# Designing a nanobody against a Bacteroidota KTSC domain

This site on a KTSC domain-containing protein from Bacteroidota posed a mixed chemical problem. Exposed strands presented backbone groups that needed hydrogen-bond partners, while hydrophobic side chains lay among serines, glutamines and charged residues. A binder had to cover the greasy parts without stranding the polar ones. All structures and outcomes here came from computation, and no affinity was measured.

Target sequence: MGNLFENKTLEISAEGVKIVVSEYTVNDQQVFRLLFSDGRLPLVITRISALSSNLWTSIPQGRQKEAELFGKEISKHLKT

Starting nanobody: QVQLVESGGGLVQAGDSLRLSCAASGRTSSNYAMGWFRQALGKEREFVAVILWNTGNTYYTDSVKGRFTISRDNAKNTVYLQMNSLKPEDTAVYYCARLKVLGASDSPGDTGDEYWGQGTQVTVSS

The predicted pose of the binder on its target:
């Protein structure tokens, strides 16, 4: 299983919350799992390539604004 | 190689509906997304809707949410965009795309993993 930074997690802060991000492959689908310091439920999001950019979606549907917000923040930390 | 053919565009009045289809042919791989993008005259191509092929999970840009519905037919390897309550600002060339799901080490925009159709014109007059 790959990690965002070669077997490590990524820690970010957004909206006043510390977030630990891990990458997993589940059933041949690459996903990012977010764990939050404020106790909200973990979030799973996917990263889709479009127009040389990222589209982020939540799995399951229902947390899309969080997927967009935190996916954008994660994108700032990915190697280019 | 994957080829994508869009159909269903046309000229309609504000408030009308249209349904776009995009048939994919060629060899498929696992774990991809298909979606619709549009480009209005003088504007950059923008995201409209996407569906993750293996889960059916969908996502829409805000301006079409509640009006447009993306769906799929796995047997025909076809994706659809049902466009209701069309507005003049929806006027654009609509492109179908087959898109890669990325991990952290992947770079967006890698050639060979992103496929586009030729586009179909949708014109909505007021």
């Amino acid at each position: 299983m790959g990690n965002l930074f070669e077997n490590k997690t990524l820690e970010i802060s957004a909206e006043g919350v510390k977030i630990v991000v891990s990458e997993y492959t589940v059933n041949d689908q690459q996903v990012f799992r977010l764990l939050f310091s404020d106790g909200r439920l973990p979030l799973v999001i996917t990263r889709i390539s479009a127009l040389s950019s990222n589209l982020w979606t939540s799995i399951p549907q229902g947390r899309q604004k969080e997927a967009e917000l935190f996916g954008k923040e994660i994108s700032k930390h990915l190697k280019t | 190689q994957v080829q994508l053919v869009e159909s269903g565009g046309g000229l309609v009045q504000a408030g009308d509906s249209l349904r776009l289809s995009c048939a994919a042919s060629g060899r498929t791989s696992s774990n991809y997304a298909m979606g619709w993008f549009r480009q209005a005259l003088g504007k950059e191509r923008e995201f409209v809707a996407v569906i993750l092929w293996n889960t059916g999970n969908t996502y829409y840009t805000d301006s079409v949410k509640g009006r447009f519905t993306i769906s799929r037919d796995n047997a025909k390897n076809t994706v659809y965009l049902q466009m209701n309550s069309l507005k003049p600002e929806d006027t654009a060339v609509y492109y179908c795309a087959r898109l890669k799901v990325l991990g952290a080490s992947d770079s967006p925009g890698d050639t060979g993993d992103e496929y586009w159709g030729q586009g179909t014109q949708v014109t909505v007059s007021s």

Residues are numbered sequentially along each chain, not by an antibody scheme. Every mutation was made in the nanobody, and each design was compared with the best so far, called the working design.

## 1. Position 31 in CDR1

With leucine in place of Asn31, predicted binding was weaker. The asparagine had hydrogen-bonded to the backbone of target Asp28 and rested against Asp28 and Gln29. Leucine, whose side chain cannot form such bonds, kept only the Asp28 packing. The pose shifted, and despite some new packing, CDR2 lost its hydrogen bonds to target Ser58 and Gln61. The starting sequence remained the working design.

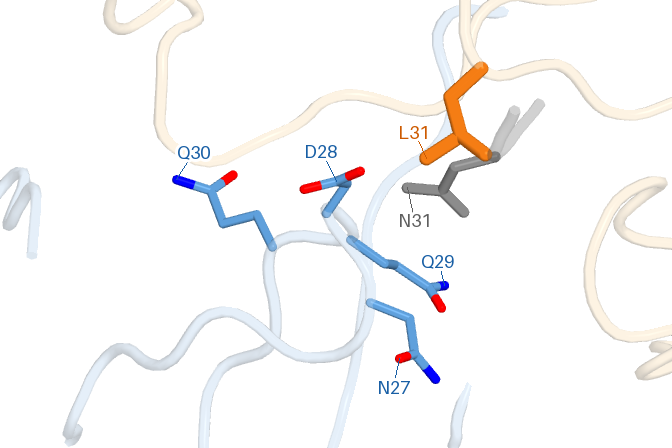
Leucine in place of Asn31 near target Asp28 and Gln29, with the old side chain gray, the new one orange and target residues blue. These views use one predicted model apiece and draw its polar contacts as dashes; the text counts only contacts that most of the models share.

## 2. Positions 31, 55, 57 and 106

Arginine in place of Asn31, valine in place of Thr55, aspartate in place of Asn57 and glycine in place of Asp106 together outperformed the starting design in silico. Arg31 traded the old contacts for a hydrogen bond to target Gln30, and Val55 settled against target Gln29, which threonine had only grazed. Asp57 lost the asparagine's bonds to the target backbone, while Gly106 kept a backbone bond to target Arg47. No single mutation could be credited, and all four entered the working design.

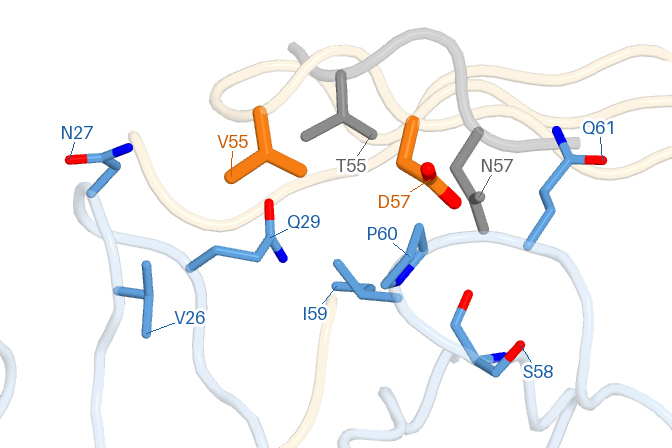
Aspartate in place of Asn57 and valine in place of Thr55, with target Gln29 and Ser58 through Gln61.

## 3. Positions 31, 57, 59 and 99

A design with serine in place of Arg31, arginine in place of Asp57, leucine in place of Tyr59 and isoleucine in place of Leu99 was predicted to bind much worse. Ser31 and Arg57 found new hydrogen bonds, and Ile99 preserved the packing on target Ile48 and Ala50. Leu59, however, lost the tyrosine's contact with target Gln64 and its hydrogen bond to Glu68. That loss was a plausible contributor, though it was never tested alone.

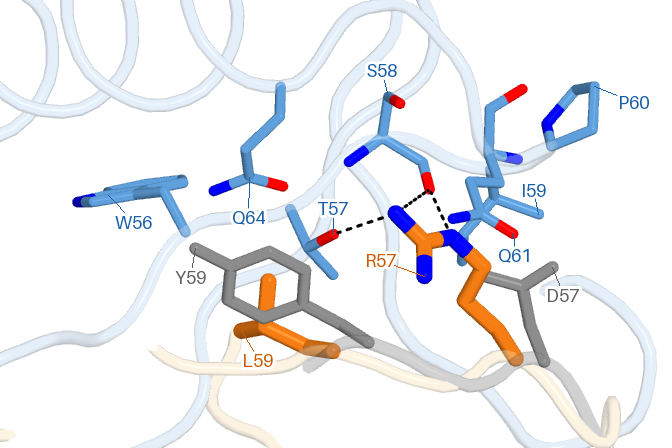
Leucine in place of Tyr59 and arginine in place of Asp57, with target Thr57, Ser58, Gln61 and Gln64.

## 4. Position 106 in CDR3

Alanine in place of Gly106 was predicted to destabilize the complex substantially. The backbone bond to target Arg47 disappeared, as did hydrogen bonds from binder Gly109 and Glu114 to target Ser49. An added methyl group may have disturbed the loop's shape, although the starting design had made the Arg47 bond with aspartate here.

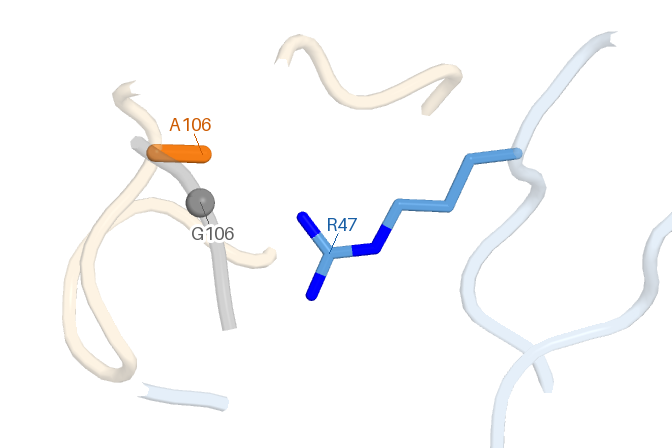
Alanine in place of Gly106 beside target Arg47.

## 5. Position 104 in CDR3

Predicted binding was far weaker with glycine in place of Ala104. The alanine had lain against target Phe32 while its backbone bonded to Glu23, but the variant could not be placed reliably. Removing the methyl group probably cost both packing and loop rigidity.

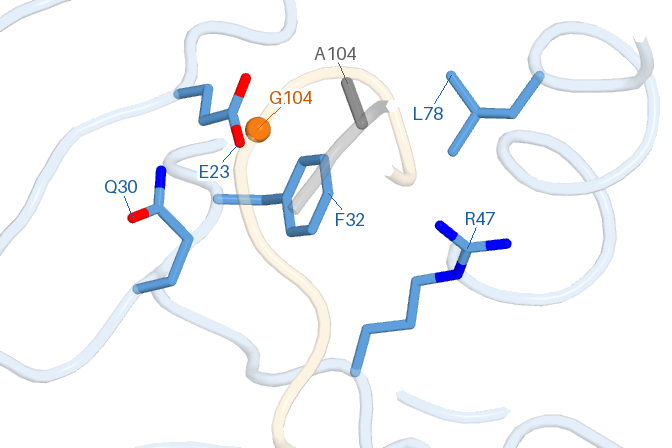
Glycine in place of Ala104, laid onto the earlier pose, with target Glu23 and Phe32.

## 6. Position 104 again

Proline in place of Ala104 underperformed by a wide margin in silico. Again no dependable pose emerged. Proline lacks the amide hydrogen that alanine presumably donated to target Glu23, and its ring restricts the backbone. The two results suggested a need for both a small side chain and a free amide.

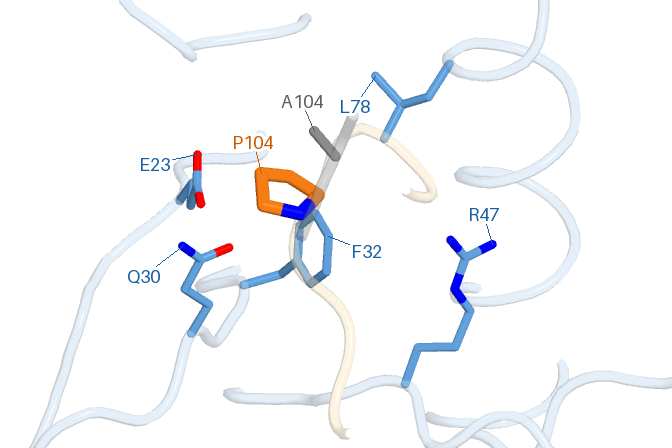
Proline in place of Ala104, with target Glu23, Gln30 and Phe32.

## 7. Position 108 in CDR3

With aspartate in place of Pro108, the nanobody was predicted to bind much worse. The proline had sat against target Ser49, Ser52 and Ser53, whereas the variant's binding mode was uncertain. Those serines could in principle bond to a carboxylate, but the ring's shape and stiffness apparently mattered more.

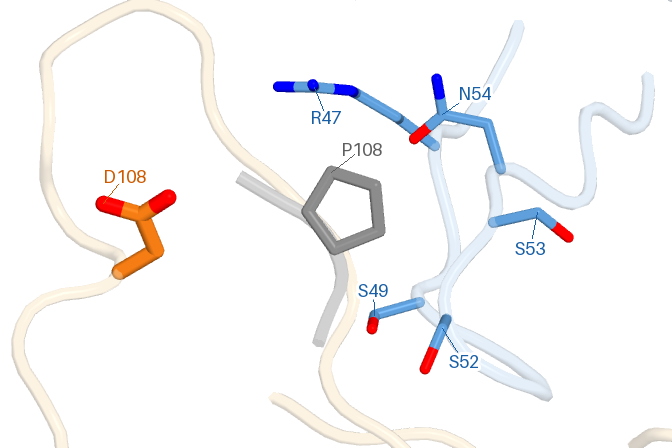
Aspartate in place of Pro108, laid onto the earlier pose, with target Ser49, Ser52 and Ser53.

## 8. Position 103 in CDR3

Tyrosine in place of Gly103 made predicted binding far weaker. The glycine backbone had bonded to target Arg47. The variant adopted a different pose, in which tyrosine merely brushed target Asp28, suggesting that the original arrangement had no room for a ring.

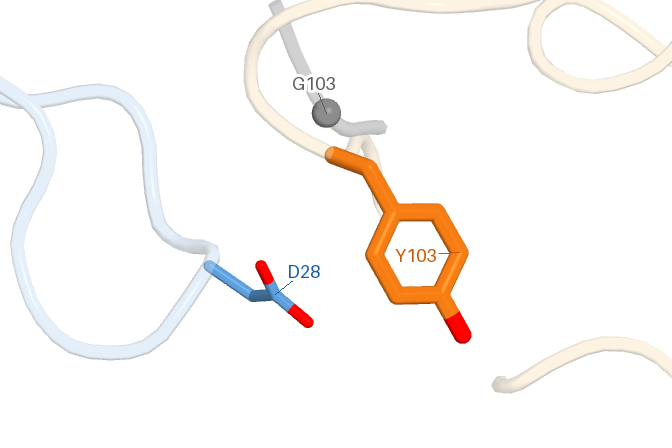
Tyrosine in place of Gly103 near target Asp28, with the old binder laid onto the new pose.

## 9. Position 32 in CDR1

Tryptophan in place of Tyr32 was predicted to stabilize the complex. Its own contacts did not explain this, since tyrosine had only skimmed target Gln29 and tryptophan made no persistent contact. Elsewhere, binder Arg31 gained a salt bridge with target Asp28 and binder Asp57 bonded to the backbone of target Gln61, although binder Val101 left target Gln30. The larger ring may have acted indirectly by repositioning the loops. This became the working design.

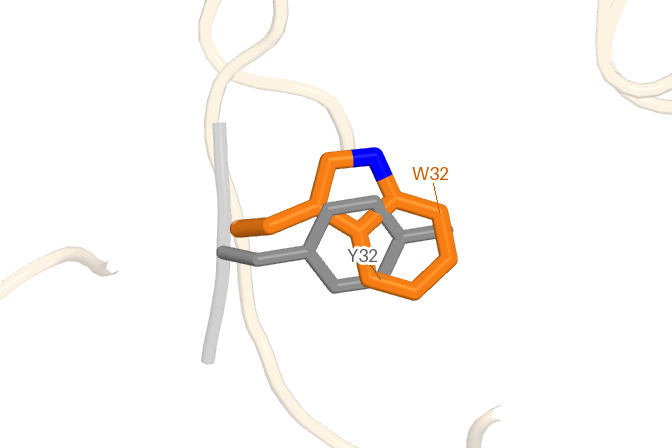
Tryptophan in place of Tyr32, with no target residue close enough to be drawn.

## 10. Positions 33, 52, 99 and 108

Combining arginine in place of Ala33, valine in place of Leu52, isoleucine in place of Leu99 and isoleucine in place of Pro108 gave much weaker predicted binding. No credible pose remained. The first three original residues had all packed around target Ile48, so a bulky charge and a shortened side chain may have spoiled that hydrophobic cluster. The loss of proline could equally have been responsible.

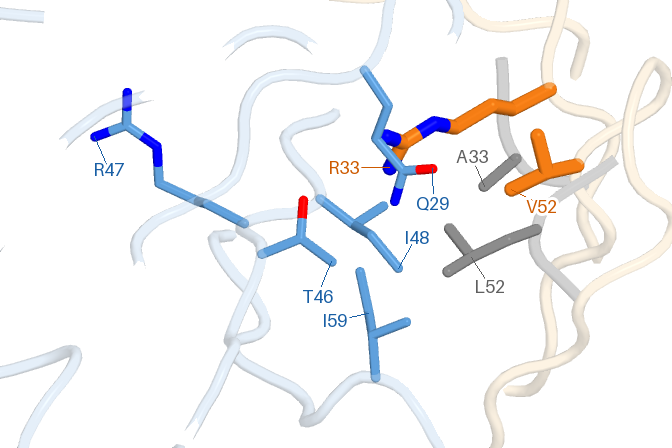
Valine in place of Leu52 and arginine in place of Ala33, with target Thr46, Ile48 and Ile59.

## 11. Position 108 again

The design with glutamate in place of Pro108 underperformed heavily in silico. Like the aspartate variant, it had no well-defined pose. A longer reach toward the target's serines did not help, consistent with a preference for a compact, uncharged residue.

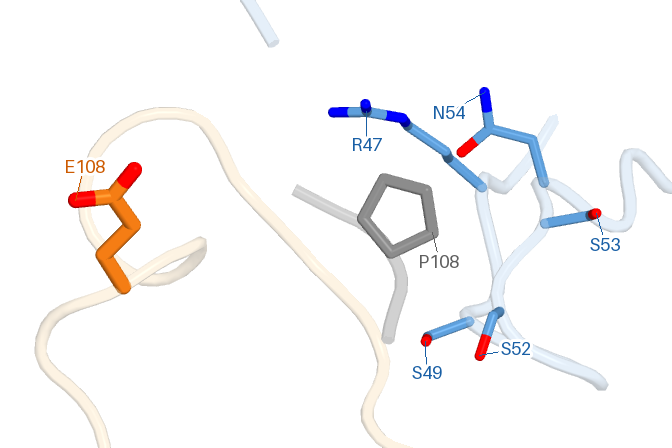
Glutamate in place of Pro108, laid onto the earlier pose, with target Ser49, Ser52 and Ser53.

## 12. Position 106 again

Asparagine in place of Gly106 was predicted to bind far worse. As with alanine, the backbone bond to target Arg47 was lost, and this time binder Pro108 also left target Ser52 and two CDR2 contacts vanished. Since a polar and a nonpolar replacement behaved alike, glycine's conformational freedom probably suited this version of the loop.

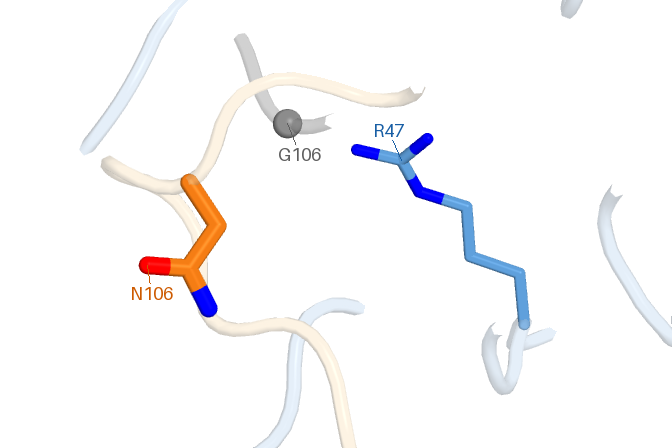
Asparagine in place of Gly106 beside target Arg47.

## 13. Position 102 in CDR3

Predicted binding became much weaker with glutamine in place of Leu102. Leucine had paired its backbone with that of target Arg47 and packed against Arg47 and Ser49. Glutamine offered the same backbone groups, yet its placement was unresolved, implying that the nonpolar side chain helped secure the pairing.

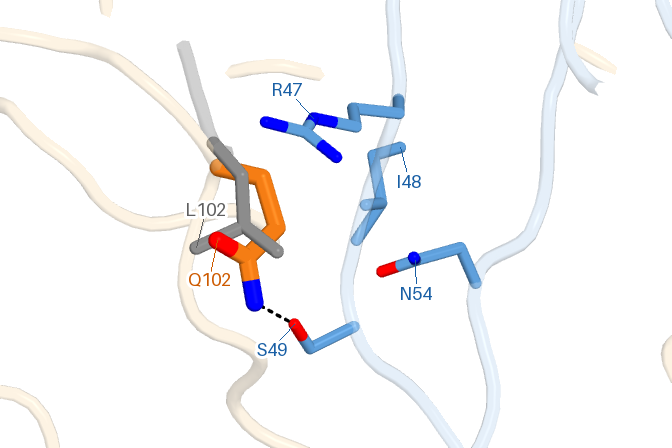
Glutamine in place of Leu102, with target Arg47, Ile48 and Ser49.

## 14. Positions 31, 57, 103 and 106

Threonine in place of Arg31, glutamate in place of Asp57, glutamine in place of Gly103 and leucine in place of Gly106 were together predicted to destabilize the complex greatly. The model settled on no trustworthy pose. Threonine could not reproduce the salt bridge to target Asp28, and both glycines that had bonded to target Arg47 gained side chains. Their separate effects were unknown.

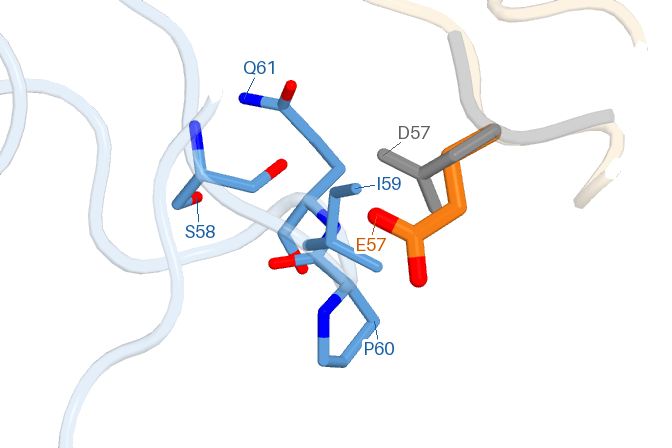
Glutamate in place of Asp57, laid onto the earlier pose, with target Pro60 and Gln61.

## 15. Positions 57, 99, 102 and 103

With tyrosine in place of Asp57, phenylalanine in place of Leu99, phenylalanine in place of Leu102 and leucine in place of Gly103, the design underperformed severely in silico. It could not be positioned with confidence. All four mutations added bulk, three where CDR3 had met the target strand from Arg47 to Ala50, so crowding was a reasonable guess.

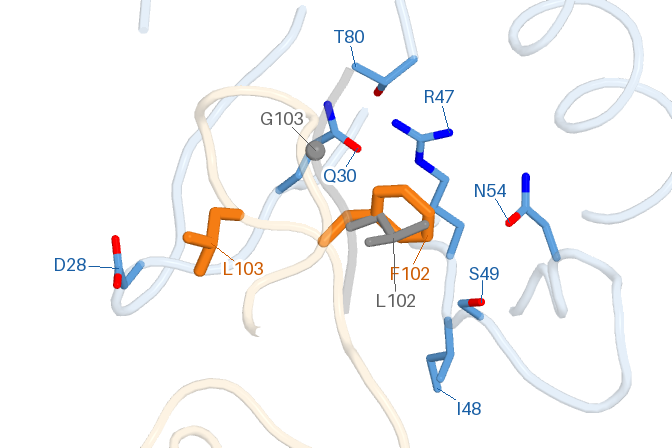
Phenylalanine in place of Leu102 and leucine in place of Gly103, with target Gln30, Arg47 and Ser49.

## 16. Positions 55, 57, 106 and 108

Threonine in place of Val55, asparagine in place of Asp57, aspartate in place of Gly106 and valine in place of Pro108 left predicted binding far weaker. Thr55 made no lasting contact, and Asn57 bonded to the backbone of target Ser58 instead of Gln61. Asp106 lost the bond to target Arg47, while Val108 still touched target Ser52 and Ser53 but no longer Ser49. Three mutations restored starting residues, but the accompanying valine prevented a clean test of them.

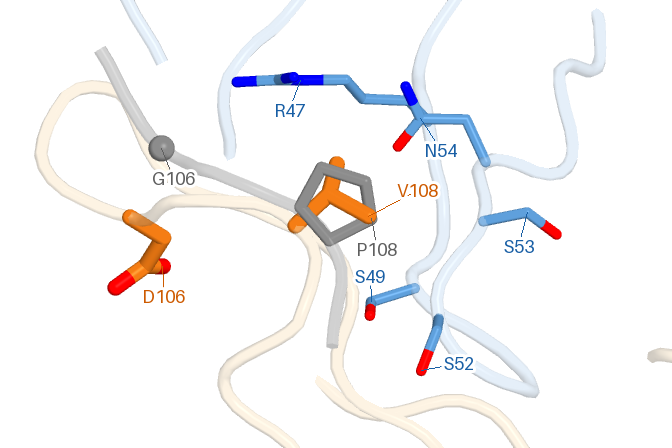
Valine in place of Pro108 and aspartate in place of Gly106, with target Arg47, Ser49, Ser52 and Ser53.

## What the predictions favored

Design 9 was the best overall, carrying Arg31, Trp32, Val55, Asp57 and Gly106. It was predicted to bind far better than the start, with moderate confidence in the modelled interface.

Final nanobody: QVQLVESGGGLVQAGDSLRLSCAASGRTSSRWAMGWFRQALGKEREFVAVILWNVGDTYYTDSVKGRFTISRDNAKNTVYLQMNSLKPEDTAVYYCARLKVLGASGSPGDTGDEYWGQGTQVTVSS

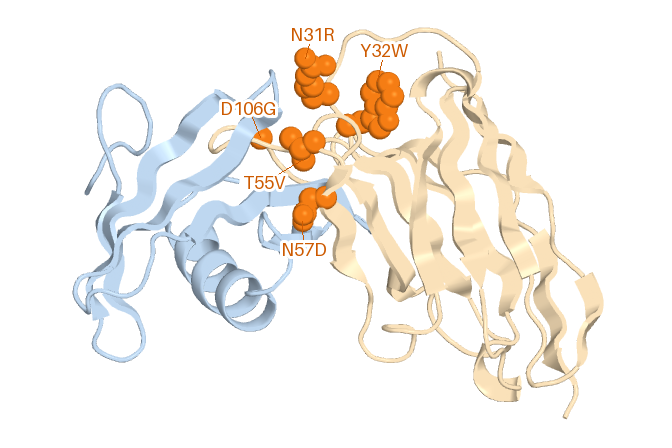
The whole final complex, with the target pale blue, the binder pale orange and side chains that differ from the start as orange spheres.

The predictions favored a CDR3 that read the target's Arg47 and Ser49 largely through backbone hydrogen bonds, from binder positions 100, 102, 103, 106 and 109, with Glu114 also bonding to Ser49. Single mutations supported nonpolar leucine at 102, glycine at 103 and 106, alanine at 104 against target Phe32, and proline at 108 against the serines.

Binder Ala33, Val50, Leu52 and Leu99 surrounded target Ile48, while framework Phe37, Phe47 and Trp116 covered target Ala50, Leu51 and Leu55. None was tested alone, but their contacts argued for nonpolar side chains. At the rim, the models favored a hydrogen-bonding or positive residue at 31 near target Asp28 and tryptophan at 32, and they kept Tyr59 bonded to target Glu68. The mutations to avoid were added bulk at glycines 103 and 106, glycine or proline at 104, an acid at 108 and a polar replacement such as glutamine at 102.